# Tuning a nanobody against a Lachnospiraceae PARP-type domain

The target is a PARP-type domain-containing protein from Lachnospiraceae, and the sequence used here may be just one domain of it. The binding site combines a strand surface, a positively charged loop and a hydrophobic patch near the C-terminus.

Target sequence: MIELTDKKKKSLLEKYKERHGGCAICPGCKEYIRGSDELADVEYIKTKRGTEVFLHRGCFEKVWR

Starting nanobody: QLQLVESGGGLVQAGGSMRLSCAASRNIDDYIMGWHRQAPGKQRELVAKILAHLIHYADSVKGRFTISRDNTKNTVYLQMNSLKVEDTAVYYCAAVDLDTYENYWGQGTQVTVSS

Predicted structure:
Amino acid sequence: MIELTDKKKKSLLEKYKERHGGCAICPGCKEYIRGSDELADVEYIKTKRGTEVFLHRGCFEKVWR
Amino acid sequence: QLQLVESGGGLVQAGGSMRLSCAASRNIDDYIMGWHRQAPGKQRELVAKILAHLIHYADSVKGRFTISRDNTKNTVYLQMNSLKVEDTAVYYCAAVDLDTYENYWGQGTQVTVSS
């Protein structure tokens, strides 16, 4: 799946919050990502080991400097 | 323990092209993969990095270099076109584990661009 809808991203964020007891955090800017936020620039990646990562598209350059 | 082995470096004339490869010992889907370079007397700098469909390039290489990956071979590539003398450096494959944020580095491969 190359592109997720905002509705799907919101569902994933709500399930993440339920499972982890807290909001997802962008590893680039270190800000919370909430289902109520604007999600057009939010990327979702699930690793083979099962780790879920939400990040702002523009923040990828900040991850790993 | 992730092991990274670079290959493909060498001597090339300015304006030429070269492709670097980085073979990883584990599944690269779990890592941010990237290329860094270090020229003599300079600090090591990021060249390009890739995670899933996300790609970032240093300004100095945009439009000339392309990072790509082949997950079936656990290999990352750096296609370098329109090479300039200032691209001369040791190129390092690097990775960051998305679970632990630990860094892994290859041994490096020399790229020399002659005028």

All structures and binding effects described here are computed, not measured. Numbering is sequential along each chain and follows no antibody scheme.

At the start, the nanobody's CDR1 loop lies against target Lys48 and Arg49, CDR2 covers target Glu43, Ile45, Phe60 and Glu61, and all three CDRs meet target Trp64. Each mutant is built from and compared with the current lead, the best design so far. Every mutation is in the nanobody.

## 1. Positions 27, 55 and 56

Glutamine in place of Asn27, phenylalanine in place of Ile55 and asparagine in place of His56 are together computed to be unfavorable. Gln27 gains a hydrogen bond to target Lys48, position 55 stays peripheral, and Asn56 still meets target Phe60 and Glu61. Nanobody Asp30, however, loses its hydrogen bonds with target Arg49, which may outweigh the gain.

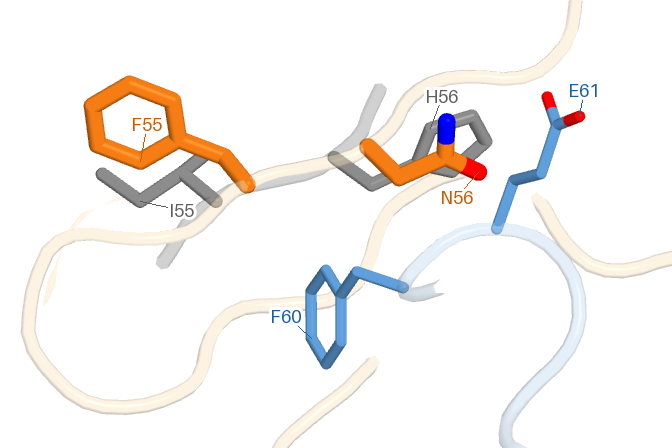
Asparagine at 56 and phenylalanine at 55 near target Phe60 and Glu61, with old side chains gray, new ones orange and target residues blue. Dashes in these pictures mark polar contacts in a single prediction; the text follows the consensus of the predictions, so the two can differ.

## 2. Positions 32 and 50

Tryptophan in place of Ile32, with phenylalanine in place of Ile50, is computed to be unfavorable. Ile32 sits against target Phe60, Val63 and Trp64. The bulkier tryptophan reaches target Pro27 but leaves Phe60, suggesting a poorer fit to the hydrophobic patch. Position 50 only grazes the target either way.

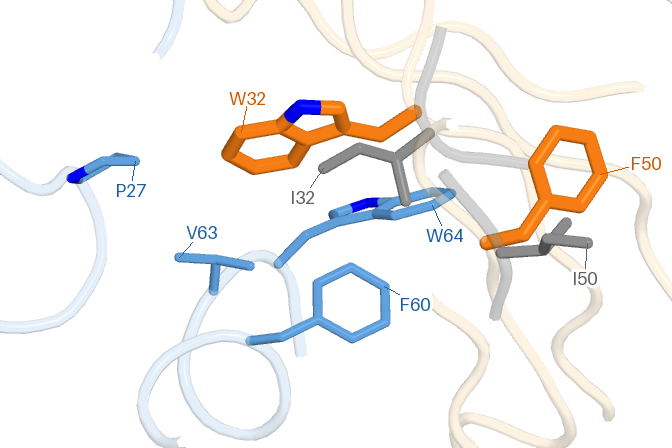
Tryptophan at 32 and phenylalanine at 50, with target Pro27, Phe60, Val63 and Trp64.

## 3. Positions 49 and 94

The mutant with glutamate in place of Lys49 and tyrosine in place of Ala94 is computed to be unfavorable. Lys49 hydrogen-bonds to the backbone of target Phe60, Glu61, Val63 and Trp64, around a helix end. Glutamate keeps only the Glu61 bond, and its negative charge probably suits the exposed carbonyl oxygens poorly. Position 94 stays against target Trp64.

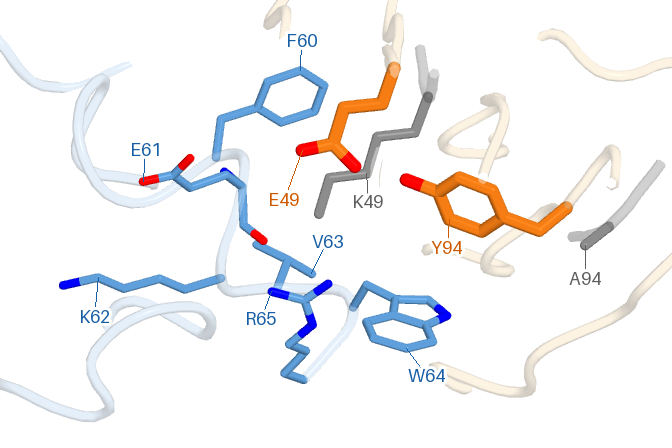
Glutamate at 49 and tyrosine at 94, with target Phe60 through Arg65.

## 4. Positions 33 and 49

Leucine in place of both Met33 and Lys49 is computed to be roughly neutral, and is not kept. Position 33 remains marginal. Leu49 gives up the backbone hydrogen bonds but rests on target Phe60 and Trp64, so hydrophobic contact may be able to stand in for them.

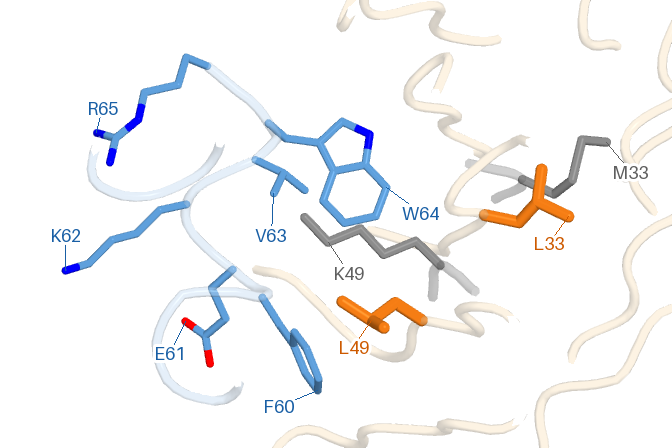
Leucines at 49 and 33, with target Phe60 through Arg65.

## 5. Positions 29 and 55

Phenylalanine in place of Asp29 and leucine in place of Ile55 are computed to make little difference, leaving the starting design as the current lead. Position 29 trades contact with target Lys48 for a faint brush with Lys46, while position 55 stays at the rim. Neither new side chain appears to find much surface to cover.

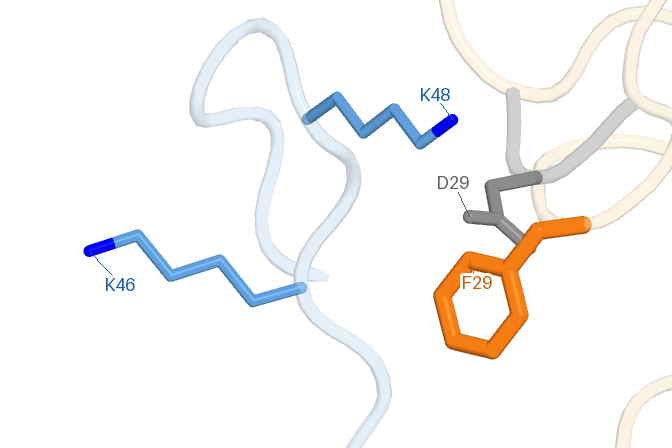
Phenylalanine at 29, with target Lys46 and Lys48.

## 6. Positions 50 and 96

Phenylalanine in place of Ile50, with alanine in place of Val96, is computed to be favorable, and this mutant becomes the current lead. Ala96 keeps valine's contact with target Trp64, and position 50 still hardly reaches target Phe60. Nanobody Asp30 settles against target Lys48, while nanobody Leu98 leaves target Thr47. These small shifts do not explain the gain.

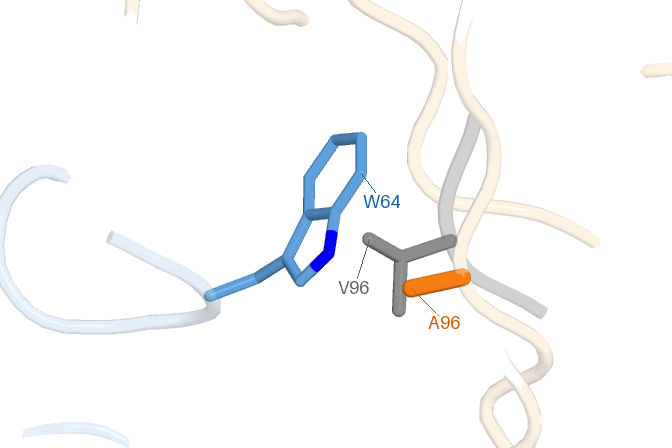
Alanine at 96, with target Trp64.

## 7. Positions 30, 51 and 96

Asparagine in place of Asp30, phenylalanine in place of Leu51 and glycine in place of Ala96 are computed to be strongly unfavorable. Asn30 finds hydrogen bonds to target Thr47 and Thr51 but loses the Arg49 salt bridge and the bonds to that loop's backbone. Phe51 adds contact with target Thr47 and Val53, while Gly96 nearly lets go of target Trp64. The lost charge, added bulk and looser backbone could all contribute.

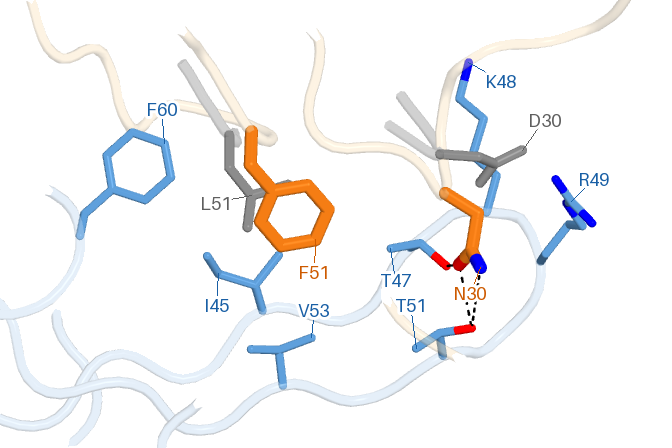
Asparagine at 30 and phenylalanine at 51, with target residues including Thr47, Arg49, Thr51 and Val53.

## 8. Positions 50, 56 and 96

Isoleucine in place of Phe50, tyrosine in place of His56 and arginine in place of Ala96 are computed to be favorable, and all three pass into the current lead. Each position keeps its partners: Tyr56 lies on target Phe60 and Glu61, and Arg96 on target Trp64, whose aromatic ring could suit a positive group. Target Lys48 also gains a hydrogen bond with nanobody Asn27 and a salt bridge with nanobody Asp29. No single mutation can take the credit.

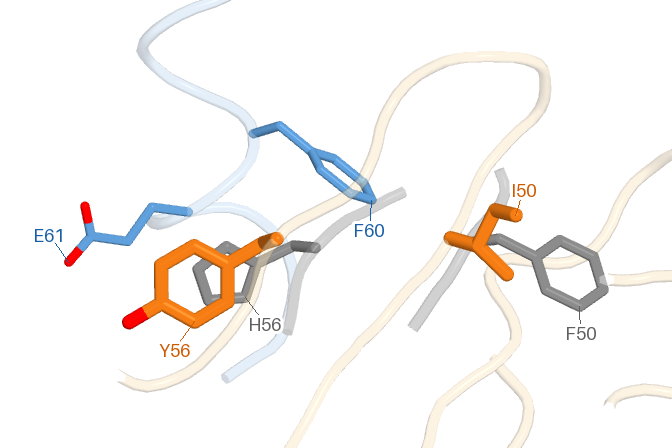
Tyrosine at 56 and isoleucine at 50, with target Phe60 and Glu61.

## 9. Positions 30 and 32

With serine in place of Asp30 and valine in place of Ile32, the result is computed to be unfavorable. Ser30 still touches target Thr47 but loses the hydrogen bond to the Lys48 backbone, and nanobody Asp29 loses its salt bridge. Val32 retains target Phe60 and Trp64, so a looser hold on the charged loop is a plausible cause.

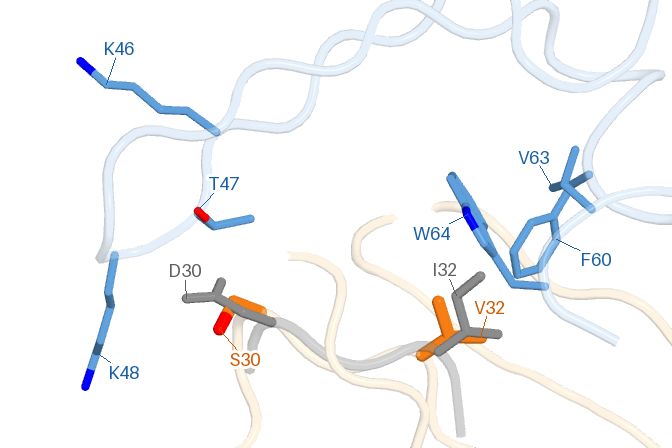
Valine at 32 and serine at 30, with target residues including Thr47, Lys48, Phe60 and Trp64.

## 10. Positions 96 and 99

Proline in place of Arg96, paired with leucine in place of Asp99, is computed to be strongly unfavorable. Asp99 hydrogen-bonds to target Thr47 and Thr51 and lies against Arg49. Leucine's side chain cannot make those bonds and scarcely reaches the target. Pro96 still meets target Trp64, though it may constrain CDR3.

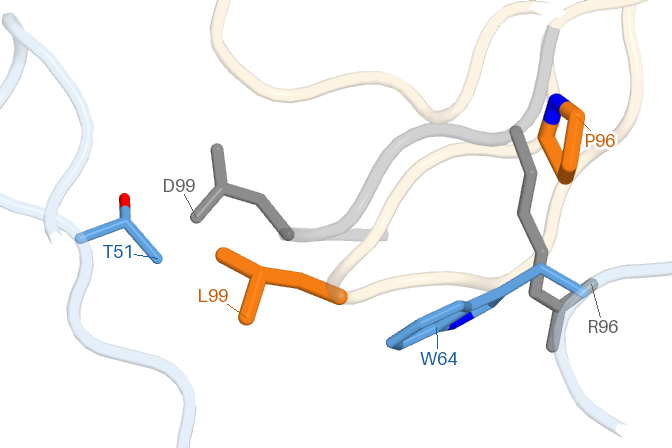
Leucine at 99 and proline at 96 near target Thr51 and Trp64, with the old binder laid onto the new pose.

## 11. Positions 96 and 99

Glycine in place of Arg96 and threonine in place of Asp99 are computed to be strongly unfavorable. Threonine is polar, yet it makes neither of aspartate's hydrogen bonds and only skims target Thr51. Glycine gives up most of the contact with target Trp64, so CDR3 seems to lose its footing in both places.

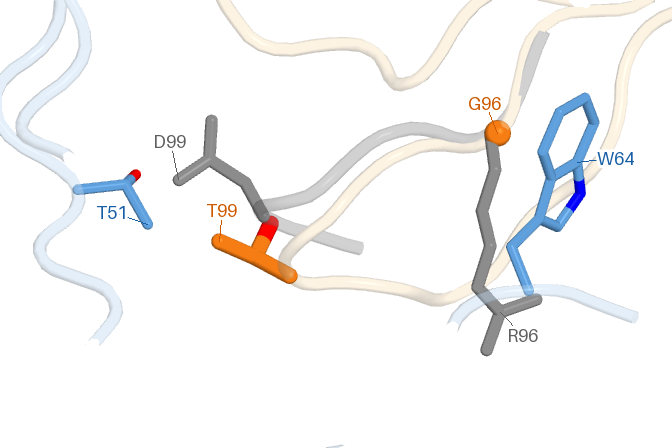
Threonine at 99 and glycine at 96 near target Thr51 and Trp64, with the old binder laid onto the new pose.

## 12. Positions 53 and 103

Serine in place of His53, with aspartate in place of Asn103, is computed to be about neutral, and the current lead stands. Ser53 largely withdraws from target Met1 and Glu43, suggesting that histidine's hydrogen bond to Glu43 is dispensable. Asp103 preserves asparagine's packing and hydrogen bond with target Trp64.

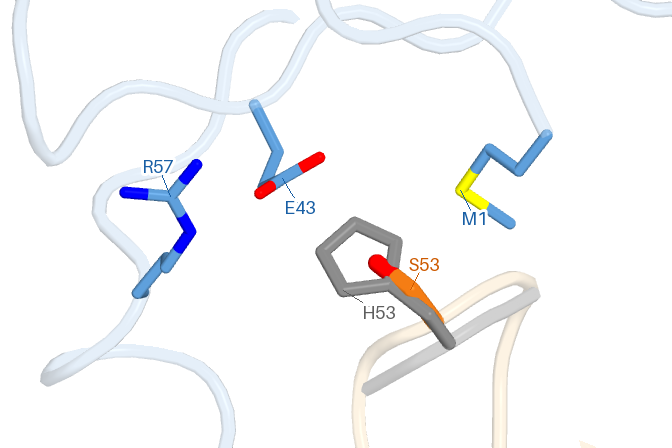
Serine at 53, with target Met1, Glu43 and Arg57.

## 13. Positions 54 and 99

The combination of methionine in place of Leu54 and histidine in place of Asp99 is computed to be unfavorable. Met54 exchanges target Arg57 for Ile45 and Leu55. His99 touches target Thr51 but loses aspartate's hydrogen bonds and its contact with target Arg49. The whole nanobody also shifts, making the cost hard to assign.

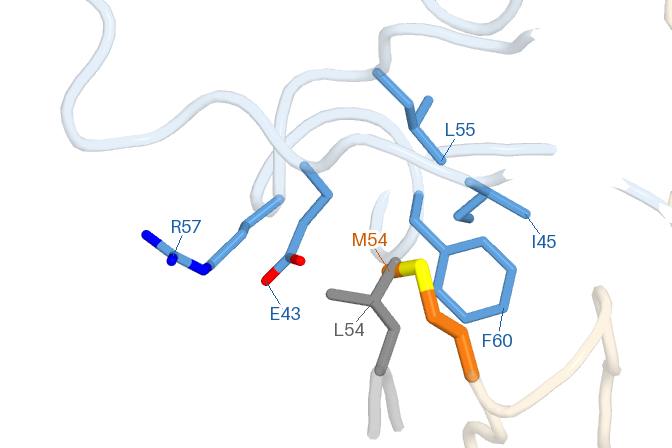
Methionine at 54, with target Glu43, Ile45, Leu55, Arg57 and Phe60.

## 14. Positions 53 and 99

Arginine in place of His53 and serine in place of Asp99 are computed to be strongly unfavorable. Arg53 forms a salt bridge with target Glu43 but approaches the like charge of target Arg57. Ser99 keeps the hydrogen bonds to both target threonines while losing the packing against Thr47 and Arg49. Hydrogen bonds alone may therefore be insufficient at 99, where aspartate also brings a negative charge.

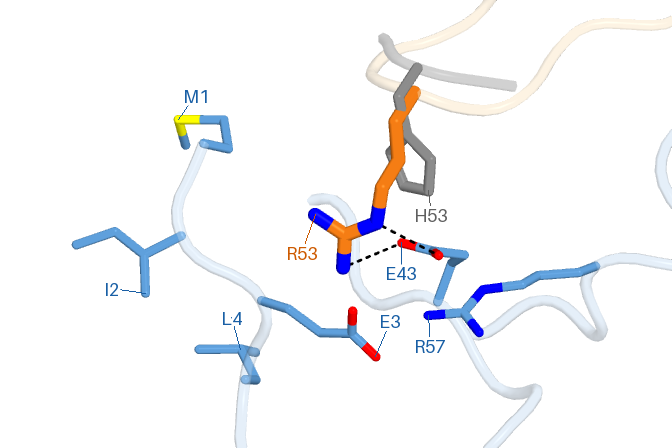
Arginine at 53, with target Met1 through Leu4, Glu43 and Arg57.

## 15. Positions 96 and 98

Proline in place of Arg96, with isoleucine in place of Leu98, is computed to be strongly unfavorable. Pro96 stays on target Trp64, and Ile98 extends its contacts from target Thr47 to Thr51 and Trp64. However, nanobody Asn27 and Lys49 lose hydrogen bonds to target Lys48 and Trp64, respectively. Proline's rigid backbone may cost more than the added packing returns.

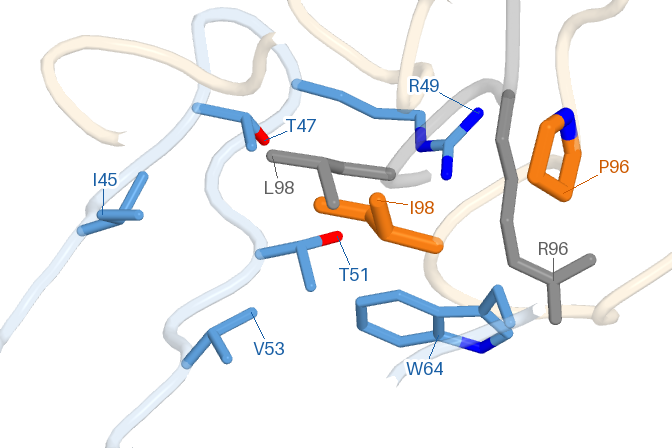
Isoleucine at 98 and proline at 96, with target residues including Thr47, Thr51 and Trp64.

## 16. Positions 29, 51 and 95

Together, asparagine in place of Asp29 and phenylalanine in place of both Leu51 and Ala95 are computed to be strongly unfavorable. Asn29 touches target Lys48 without the salt bridge, Phe51 adds target Thr47 to its contacts, and position 95 stays marginal. Both mutants carrying Phe51 fare badly, hinting that the ring is too large here, though neither isolates it.

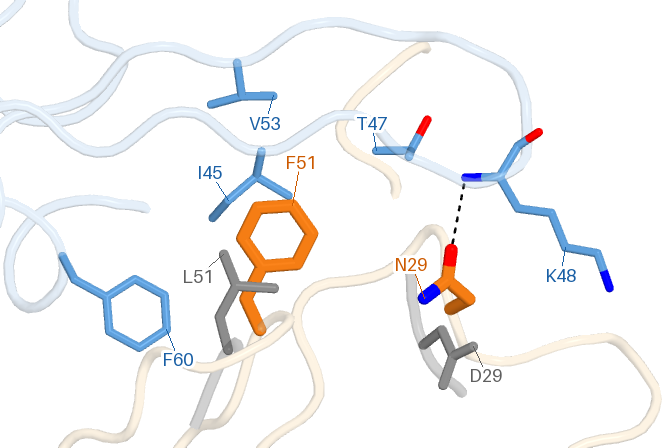
Phenylalanine at 51 and asparagine at 29, with target Ile45, Thr47, Lys48, Val53 and Phe60.

## 17. Positions 53 and 96

Arginine in place of His53 and tryptophan in place of Arg96 are computed to be roughly neutral, and are not carried forward. Arg53 makes salt bridges with target Glu3 and Glu43, perhaps offset by nearby target Arg57. Trp96 keeps target Trp64 and adds Val63. Tolerance of Arg53 here points toward Ser99 as the likelier problem in mutant 14.

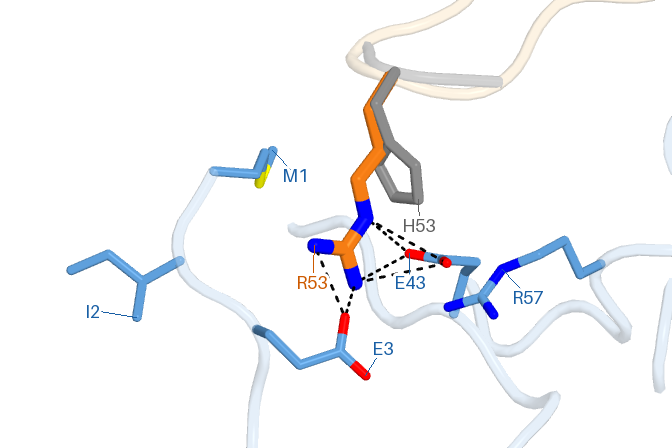
Arginine at 53, with target Met1, Ile2, Glu3, Glu43 and Arg57.

## 18. Positions 52 and 56

Arginine in place of Ala52, with histidine in place of Tyr56, is computed to be favorable, and both enter the current lead. Where alanine touches target Met1, arginine lies along target Ile45 and hydrogen-bonds to the Lys46 backbone. His56 keeps target Phe60 and Glu61. Arginine's long stem and polar tip may explain the gain, which comes despite nanobody Asp29 losing its salt bridge, but neither mutation is tested alone.

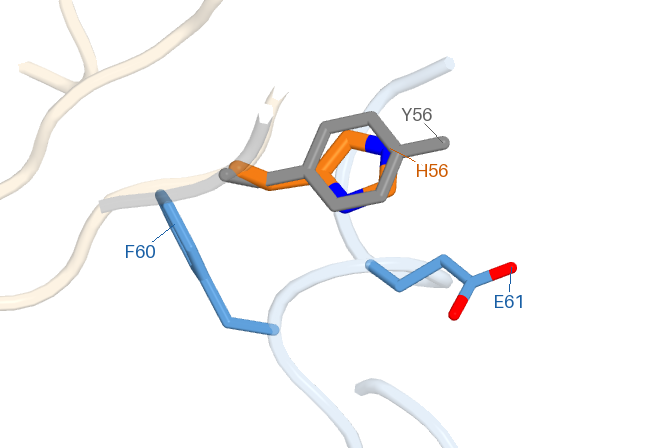
Histidine at 56, with target Phe60 and Glu61.

## 19. Positions 32 and 95

Leucine in place of Ile32 and tryptophan in place of Ala95 are computed to be unfavorable. Leu32 meets target Phe60 and Trp64 as isoleucine does, and position 95 remains at the fringe of Trp64. The contacts offer no clear explanation.

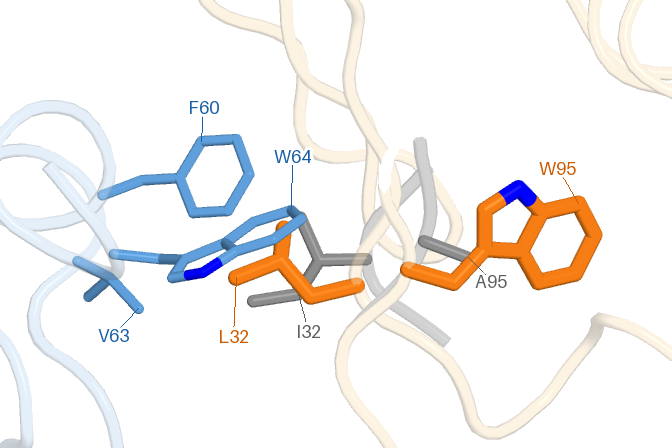
Leucine at 32 and tryptophan at 95, with target Phe60, Val63 and Trp64.

## What this target wants from a binder

Mutant 18 is the best design overall. It differs from the start by arginine in place of both Ala52 and Val96, and is computed to be far more favorable, with a confidently predicted interface.

Final nanobody: QLQLVESGGGLVQAGGSMRLSCAASRNIDDYIMGWHRQAPGKQRELVAKILRHLIHYADSVKGRFTISRDNTKNTVYLQMNSLKVEDTAVYYCAARDLDTYENYWGQGTQVTVSS

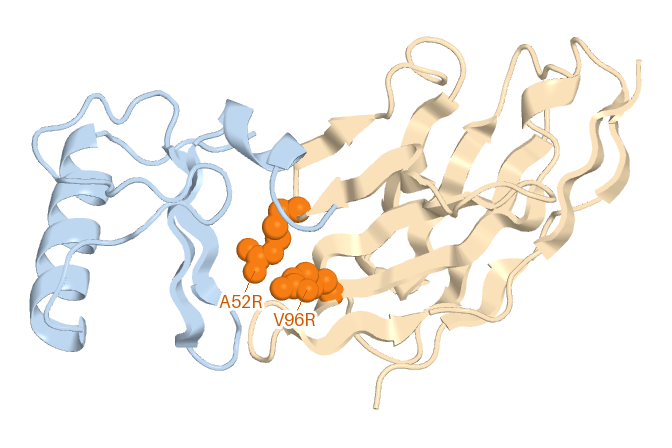
The final complex, with the target pale blue, the nanobody pale orange and side chains that differ from the start as orange spheres.

The predictions favor a binder that covers target Phe60 and Trp64, using isoleucine at 32 and leucine at 51. Nanobody Lys49 bonds to the neighboring target backbone, and leucine appears tolerable at that position. Arginine at 96 lies on target Trp64 in the best design, with alanine and tryptophan also workable.

Along the target's strand and charged loop, the predictions favor aspartates at nanobody positions 30 and 99, engaging target Thr47, Lys48, Arg49 and Thr51. Every mutant that replaces Asp99 is computed to be unfavorable. They also favor a long hydrogen-bond donor at 52, reaching across target Ile45 to the Lys46 backbone, while nanobody position 53 looks permissive.

They disfavor glycine or proline at 96, glutamate at 49, phenylalanine at 51 and the tested replacements for Asp30 and Ile32. Because every mutant combines mutations, each of these preferences remains an inference.